Side-chain replacements in a minibinder against an Azospirillum PilZ domain-containing protein

The target, a PilZ domain-containing protein from Azospirillum: MGLFDFLKTTVKDKDKKKAAGKPGARKAAGGSFITVDGKSFPLAAITTKGFATSSFDGSLIGGQNAKIAVTVDDAYGRFNFACTVMITEASTSKCVGAWTMLAPELEAVIRKYGQNKKAAGK

The starting design, a 69-residue minibinder: SPTSPREKRDIVAMMKMNINSVVWASGGDEAAVERHVRFVEPRLEGDEELIAIAREIARRSLAAYRAAN

In silico complex, binder last:
Amino acid sequence: MGLFDFLKTTVKDKDKKKAAGKPGARKAAGGSFITVDGKSFPLAAITTKGFATSSFDGSLIGGQNAKIAVTVDDAYGRFNFACTVMITEASTSKCVGAWTMLAPELEAVIRKYGQNKKAAGK
Amino acid sequence: SPTSPREKRDIVAMMKMNINSVVWASGGDEAAVERHVRFVEPRLEGDEELIAIAREIARRSLAAYRAAN
Repeated sequence: MGLFDFLKTTVKDKDKKKAAGKPGARKAAGGSFITVDGKSFPLAAITTKGFATSSFDGSLIGGQNAKIAVTVDDAYGRFNFACTVMITEASTSKCVGAWTMLAPELEAVIRKYGQNKKAAGK
Repeated sequence: SPTSPREKRDIVAMMKMNINSVVWASGGDEAAVERHVRFVEPRLEGDEELIAIAREIARRSLAAYRAAN
């Protein structure tokens, strides 16, 4: 079973079942978080340069590349995306990273989110 | 080195998430989605299968957005 066989099935059936719905809909847990290696950590900050968590488990170290998924769901925005990052600092209490290849369209989403927060005095 | 089947699956999952976010953030703007696909394509390093998948994801995400809005 190759990748094309998987996609042929997905194209024929999933158009009607697998809703490409509003971002964040499948992560109905609420709140904002980073997912790495199947584990989620609360998001403390996100900017066009990177992210920070407010807790962590120490499973990554500074200088390491990682693949993460971001979920934001609060009063200022609702969106999600995946991106590779460079971890700049990590400990048992926080994880901080920088985007290594952030698409301009996703950068615009993050910028709008930041503008919404600034407009609300946050 | 060759991209493993697991790596290809991960790339597809990332493209689905990211393209969908661009669709919703742009309000279904085909030009914005096309720009994003063109940003993604060089990262696929000439893998015609993954390129076709990216374009199919874009088509399906736009259609789903229009059906919901």

The site has three parts. A target strand carrying N80, F81 and A82 lies against binder helix 1. A target loop, M101 to A103, and the helix that follows from P104 mainly meet binder helix 2. The target's N-terminal helix offers L3 and L7 to binder helix 3.

All structures and binding effects here are computed, and none is measured. Each trial replaces one or two binder residues in the parent, meaning the best design so far.

1. M17->N and N18->L are made together in helix 1. M17 lies against target A69, N80, F81 and A82, while N18 touches target F81 and L106 and hydrogen-bonds to the backbone of A82. With both in place, predicted binding falls sharply. The variant has no reliable modelled position on the target. The pair probably sacrifices both nonpolar packing and a backbone hydrogen bond, though this trial cannot separate their costs.

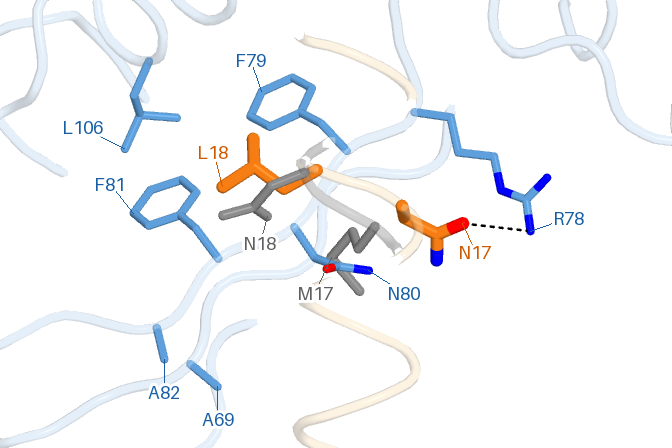
M17->N and N18->L near target N80, F81, A82 and L106, with old side chains in gray, new ones in orange and target residues in blue. Only one of the repeated predictions is pictured each time, with dashes for its possible hydrogen bonds; the description keeps to bonds found in a majority of the models.

2. M17->S is paired with R35->H in helix 2. M17 covers the target strand, whereas R35 only grazes target E105. The binder with this pair is expected to bind far less avidly than the parent. S17 hydrogen-bonds to target N80, and H35 rests against target P104 and E105, hydrogen-bonding to the latter. The binder also shifts, and its S21 loses a hydrogen bond to target N80. The new contacts apparently cannot make up for methionine's packing.

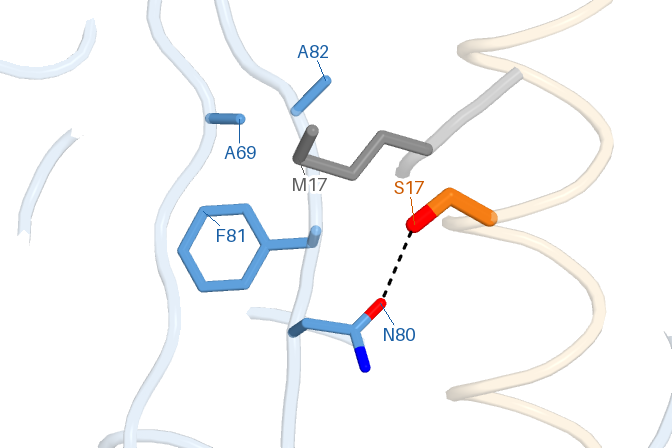
M17->S beside target A69, N80, F81 and A82.

3. S21->R in helix 1 comes with E56->I in helix 3. S21 hydrogen-bonds to the backbone and side chain of target N80, and E56 has no lasting contact. Relative to the parent, the variant is predicted to bind much worse. No dependable complex emerges. Arginine may be too long for the space serine occupies, although a contribution from I56 cannot be excluded.

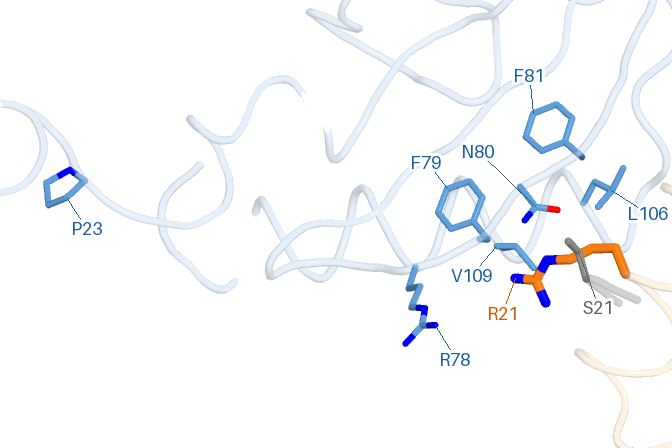
S21->R among target F79, N80, F81, L106 and V109.

4. F39->R replaces a helix 2 ring that rests on target M101, A103 and P104. Here the replacement greatly lowers predicted binding. The binder's placement becomes uncertain. A flexible, charged side chain is probably a poor substitute for a flat ring on this nonpolar patch.

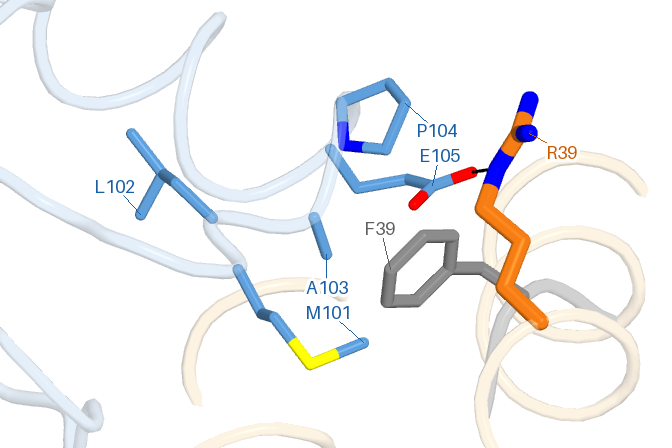
F39->R beside target residues M101 to E105.

5. E49->N alters a helix 3 residue that touches target L3. The computed outcome is essentially no change from the parent, which is retained. The shorter N49 makes no consistent contact with the target, suggesting that the contact between glutamate and leucine contributes little.

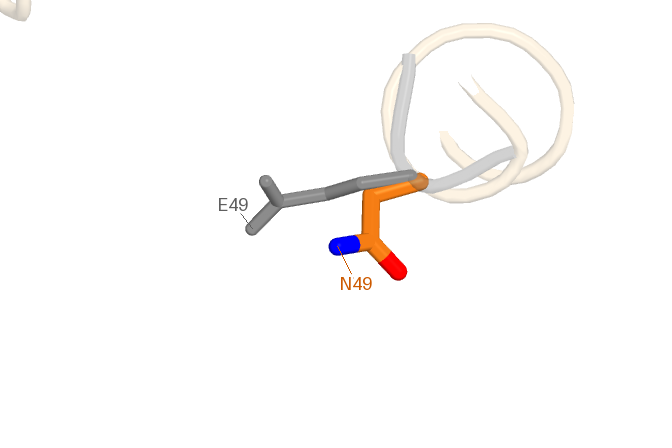
E49->N, with the old binder overlaid on the new pose and no target residue near enough to draw.

6. N20->W in helix 1 accompanies E49->L. N20 has no regular partner on the target, and E49 touches target L3. With both applied, predicted binding is severely reduced. The modelled complex is too uncertain to assign contacts. Since position 49 tolerates asparagine, the bulky tryptophan is the likelier cause, but neither replacement is tested alone.

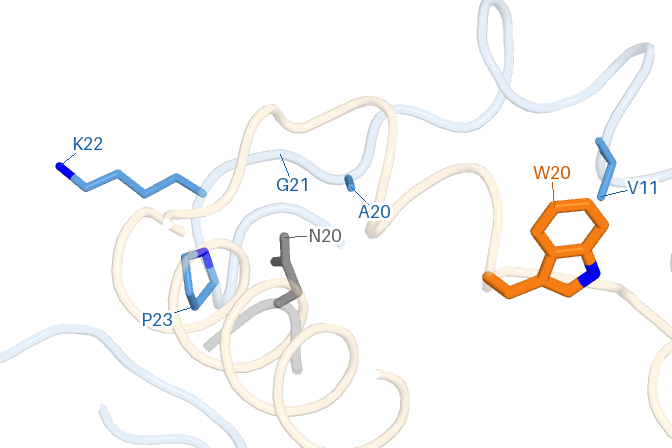
N20->W, overlaid on the earlier design's pose, near target V11 and A20 to P23.

7. M17->N is now made alone, changing the side chain that spans target A69 and N80 to A82. With it in place, predicted binding falls steeply. No well-defined binding arrangement is found. This replacement is therefore enough for a large loss without N18->L, probably because a short polar amide cannot cover the strand as methionine does.

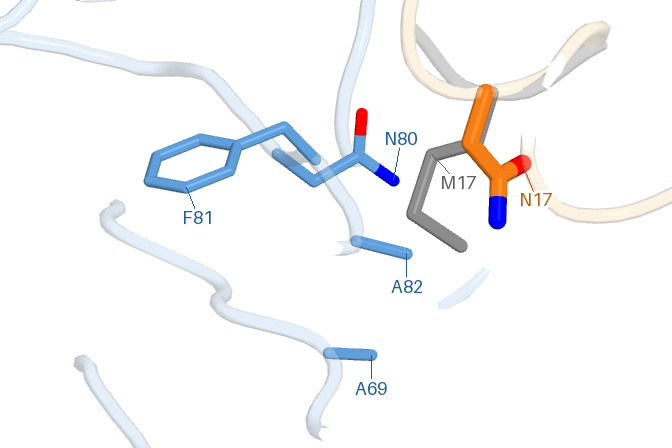
M17->N, overlaid on the earlier design's pose, beside target A69 and N80 to A82.

8. M17->D puts an acid in place of the same methionine against the target strand. The binder with D17 is expected to bind much less avidly than the parent. Again it cannot be placed reliably. Burying a carboxylate is costly, and the results with asparagine, serine and aspartate together suggest that this position needs length and nonpolar surface.

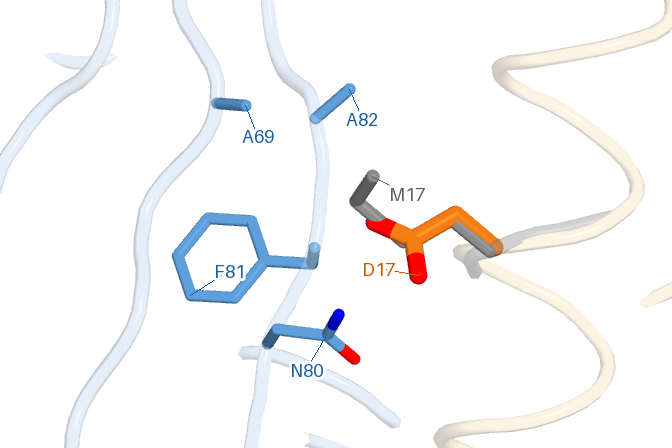
M17->D, overlaid on the earlier design's pose, beside target A69, N80, F81 and A82.

9. R60->N shortens a helix 3 residue that only brushes target V11. Relative to the parent, the variant is predicted to bind about the same, and it is not kept. The binder shifts, and N60 has no persistent contact. This position probably lies too near the edge of the interface to matter much.

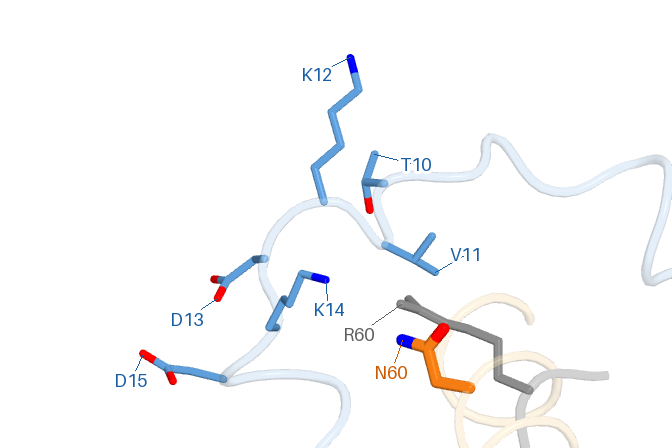
R60->N near target residues T10 to D15.

10. M14->T in helix 1 is combined with S61->D in helix 3. M14 rests on target A82, while S61 has no stable contact. Here the pair raises predicted binding greatly, and the variant becomes the parent. T14 packs against target K67 and hydrogen-bonds to it, while D61 just reaches target A20. Binder V12, A25 and H36 gain packing with target F6, V109 and L106, respectively, although H36 loses its hydrogen bond to target E105. Threonine's hydroxyl meeting the lysine is a plausible source of the gain, but neither replacement can be credited alone.

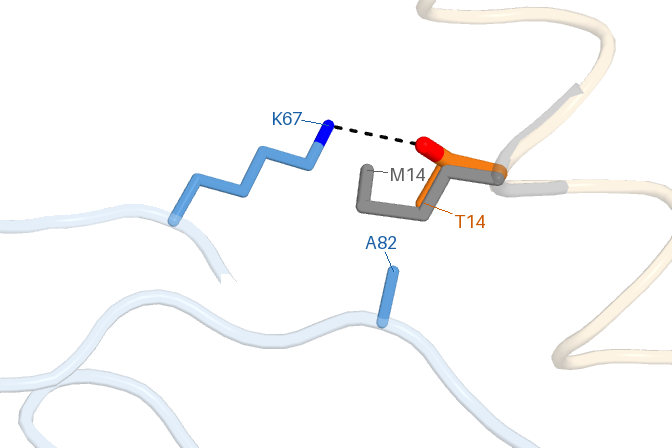
M14->T beside target K67 and A82.

11. S21->T adds a methyl group to a residue that, in the new parent, hydrogen-bonds to the backbone of target N80. The computed outcome is an improvement on the parent, and T21 is carried forward with T14 and D61. T21 bonds to both the backbone and side chain of target N80 and nestles against target L106 and V109, while binder A25 loses its contact with V109. Threonine seems to suit a narrow space with polar groups on one side and nonpolar ones on the other.

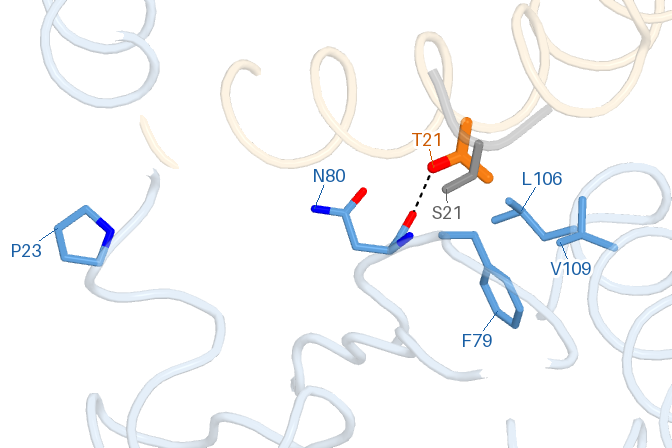
S21->T among target F79, N80, L106 and V109.

12. T14->E is paired with H36->L in helix 2. T14 touches target K67 and A82 and hydrogen-bonds to the lysine; H36 lies against target E105 and L106. With both applied, predicted binding is roughly maintained, and the parent stays. E14 keeps the packing and forms a salt bridge with target K67. L36 only skims target A103 and E105, and binder F39 gains contact with target L102. The salt bridge may offset looser packing at position 36, or both changes may be nearly neutral.

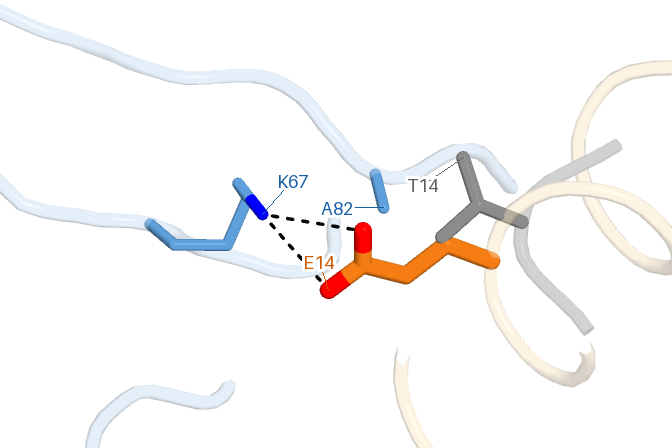
T14->E beside target K67 and A82.

13. V12->W and K16->I change helix 1 residues that touch target F6 and L7, respectively. With both in place, predicted binding falls a long way. W12 lies against target L3 and L7, and I16 still meets L7. Elsewhere, binder T14 loses its hydrogen bond to target K67, and binder V22 and H36 lose packing with target L106 and E105, respectively. The large indole, or the β-branched isoleucine, may disturb how the rest of the binder sits.

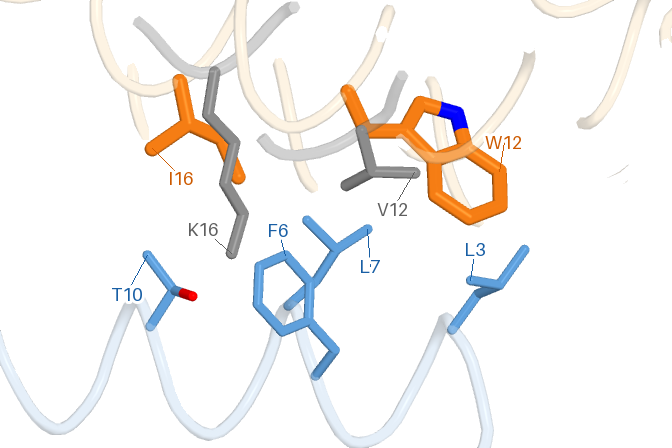
V12->W and K16->I beside target L3, F6, L7 and T10.

14. I53->F enlarges a helix 3 residue that contacts target L3. The binder with F53 is expected to bind about as avidly as the parent, which is retained. The ring lies against target L7 and V11 instead, apparently trading one nonpolar patch for another of similar value.

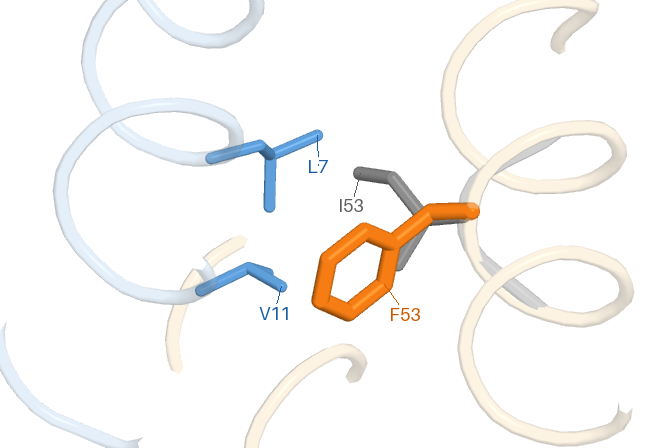
I53->F near target L7 and V11, with the old binder overlaid on the new pose.

15. F39->Y adds a hydroxyl to the ring covering target M101, A103 and P104. Relative to the parent, the variant is predicted to bind much the same, and it is not adopted. Y39 keeps target A103 and P104 but leaves M101, and binder V22 loses contact with target L106. Keeping an aromatic ring against the alanine and proline appears sufficient.

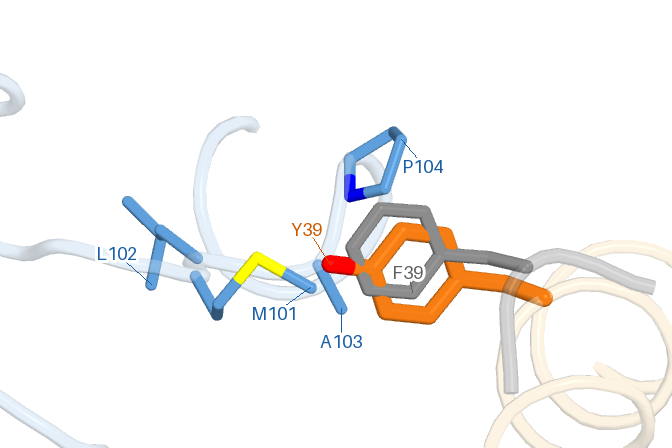
F39->Y beside target M101, L102, A103 and P104.

16. K16->L removes the charge from a side chain lying against target L7. Here the replacement keeps predicted binding about steady, and the parent stands. L16 meets target T10 instead. Binder H36 regains its hydrogen bond to target E105, while binder V22 and H36 lose contact with target L106. Lysine's charge seems dispensable, which points tentatively to W12 in trial 13, although leucine and isoleucine differ in shape.

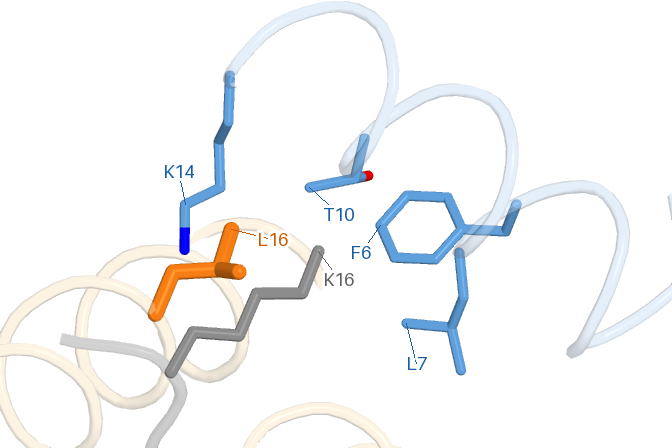
K16->L near target F6, L7, T10 and K14.

17. D10->L in helix 1 accompanies F39->L. D10 grazes target K67, and F39 covers target M101, A103 and P104. The computed outcome is a large regression from the parent. L10 has no lasting contact, and L39 keeps only target A103 and P104. Binder V12 and I53 gain contact with target L7, and binder H36 exchanges packing with target L106 for a hydrogen bond to E105. These contacts do not explain the loss, since Y39 also leaves target M101. The missing aromatic ring may matter, but D10->L could contribute too.

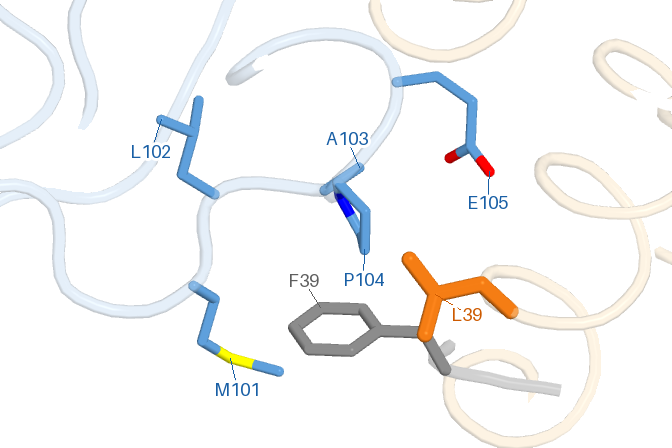
F39->L beside target residues M101 to E105.

18. R43->K exchanges one basic residue for another where helix 2 touches target M101. With it applied, predicted binding is approximately maintained, and the parent is kept. K43 rests against the same methionine, probably because either side chain offers a long aliphatic stem.

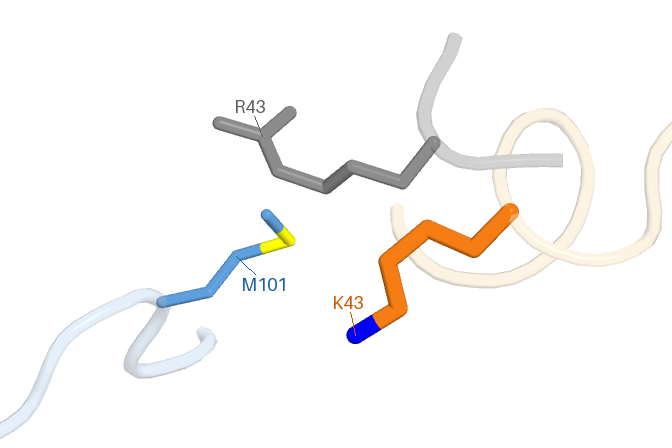
R43->K beside target M101.

19. D10->N is combined with I53->V. D10 lightly touches target K67, and I53 contacts target L3. With both in place, predicted binding stays about level, so neither is carried forward. N10 still brushes target K67, and V53 meets target L3 and L7. Neither the charge at position 10 nor the exact size at position 53 appears critical.

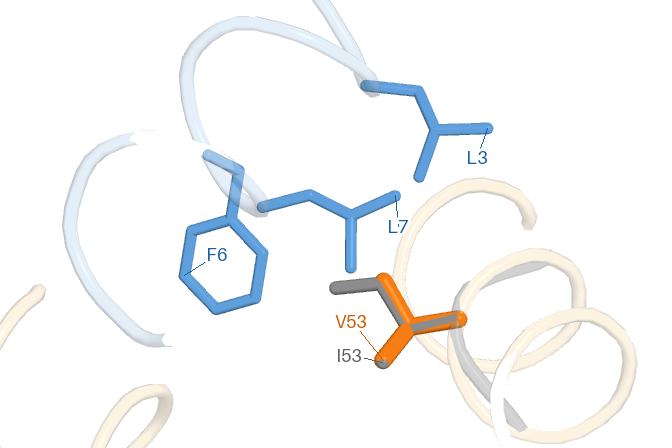
I53->V near target L3, F6 and L7, with the old binder overlaid on the new pose.

The best design overall comes from trial 11. It carries M14->T, S21->T and S61->D, has a confidently modelled interface, and is predicted to bind far better than the starting design.

Its sequence is: SPTSPREKRDIVATMKMNINTVVWASGGDEAAVERHVRFVEPRLEGDEELIAIAREIARRDLAAYRAAN

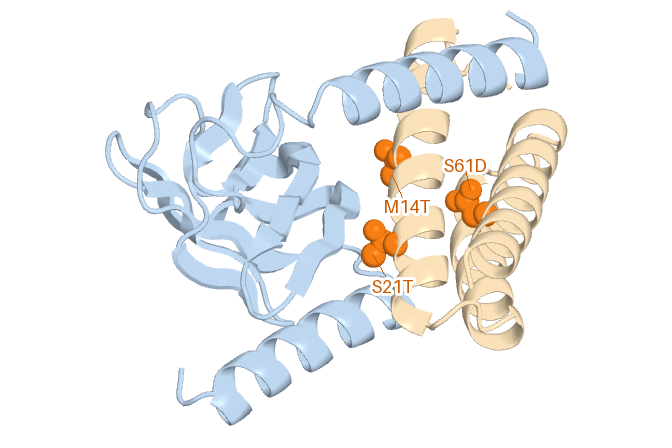
The whole final complex, with the target in pale blue, the binder in pale orange and the changed binder side chains T14, T21 and D61 as orange spheres.

The predictions favor a binder whose helix 1 fits closely along the target strand. Binder position 17 appears to need a long nonpolar side chain such as methionine, while N18 and T21 combine hydrogen bonds to the strand's backbone with packing against target L106. Threonine over serine at position 21 is the only gain traced to a single replacement. At position 14, a polar partner for target K67, threonine or glutamate, appears suitable, though each is tested only alongside another change.

On helix 2, the predictions favor phenylalanine or tyrosine at position 39, against target A103 and P104. Nearby in the best design, binder R35 forms a salt bridge with target E105, and binder V22 and H36 lie against target E105 and L106. There is more freedom at the margins, where the binder accepts lysine or leucine at 16, arginine or lysine at 43, and nonpolar residues of several sizes at 53.

The predictions argue most clearly against short polar or acidic residues at binder position 17 and arginine at 39. Tryptophan at 12 or 20, arginine at 21 and leucine at 39 also seem best avoided, although that evidence comes only from paired replacements.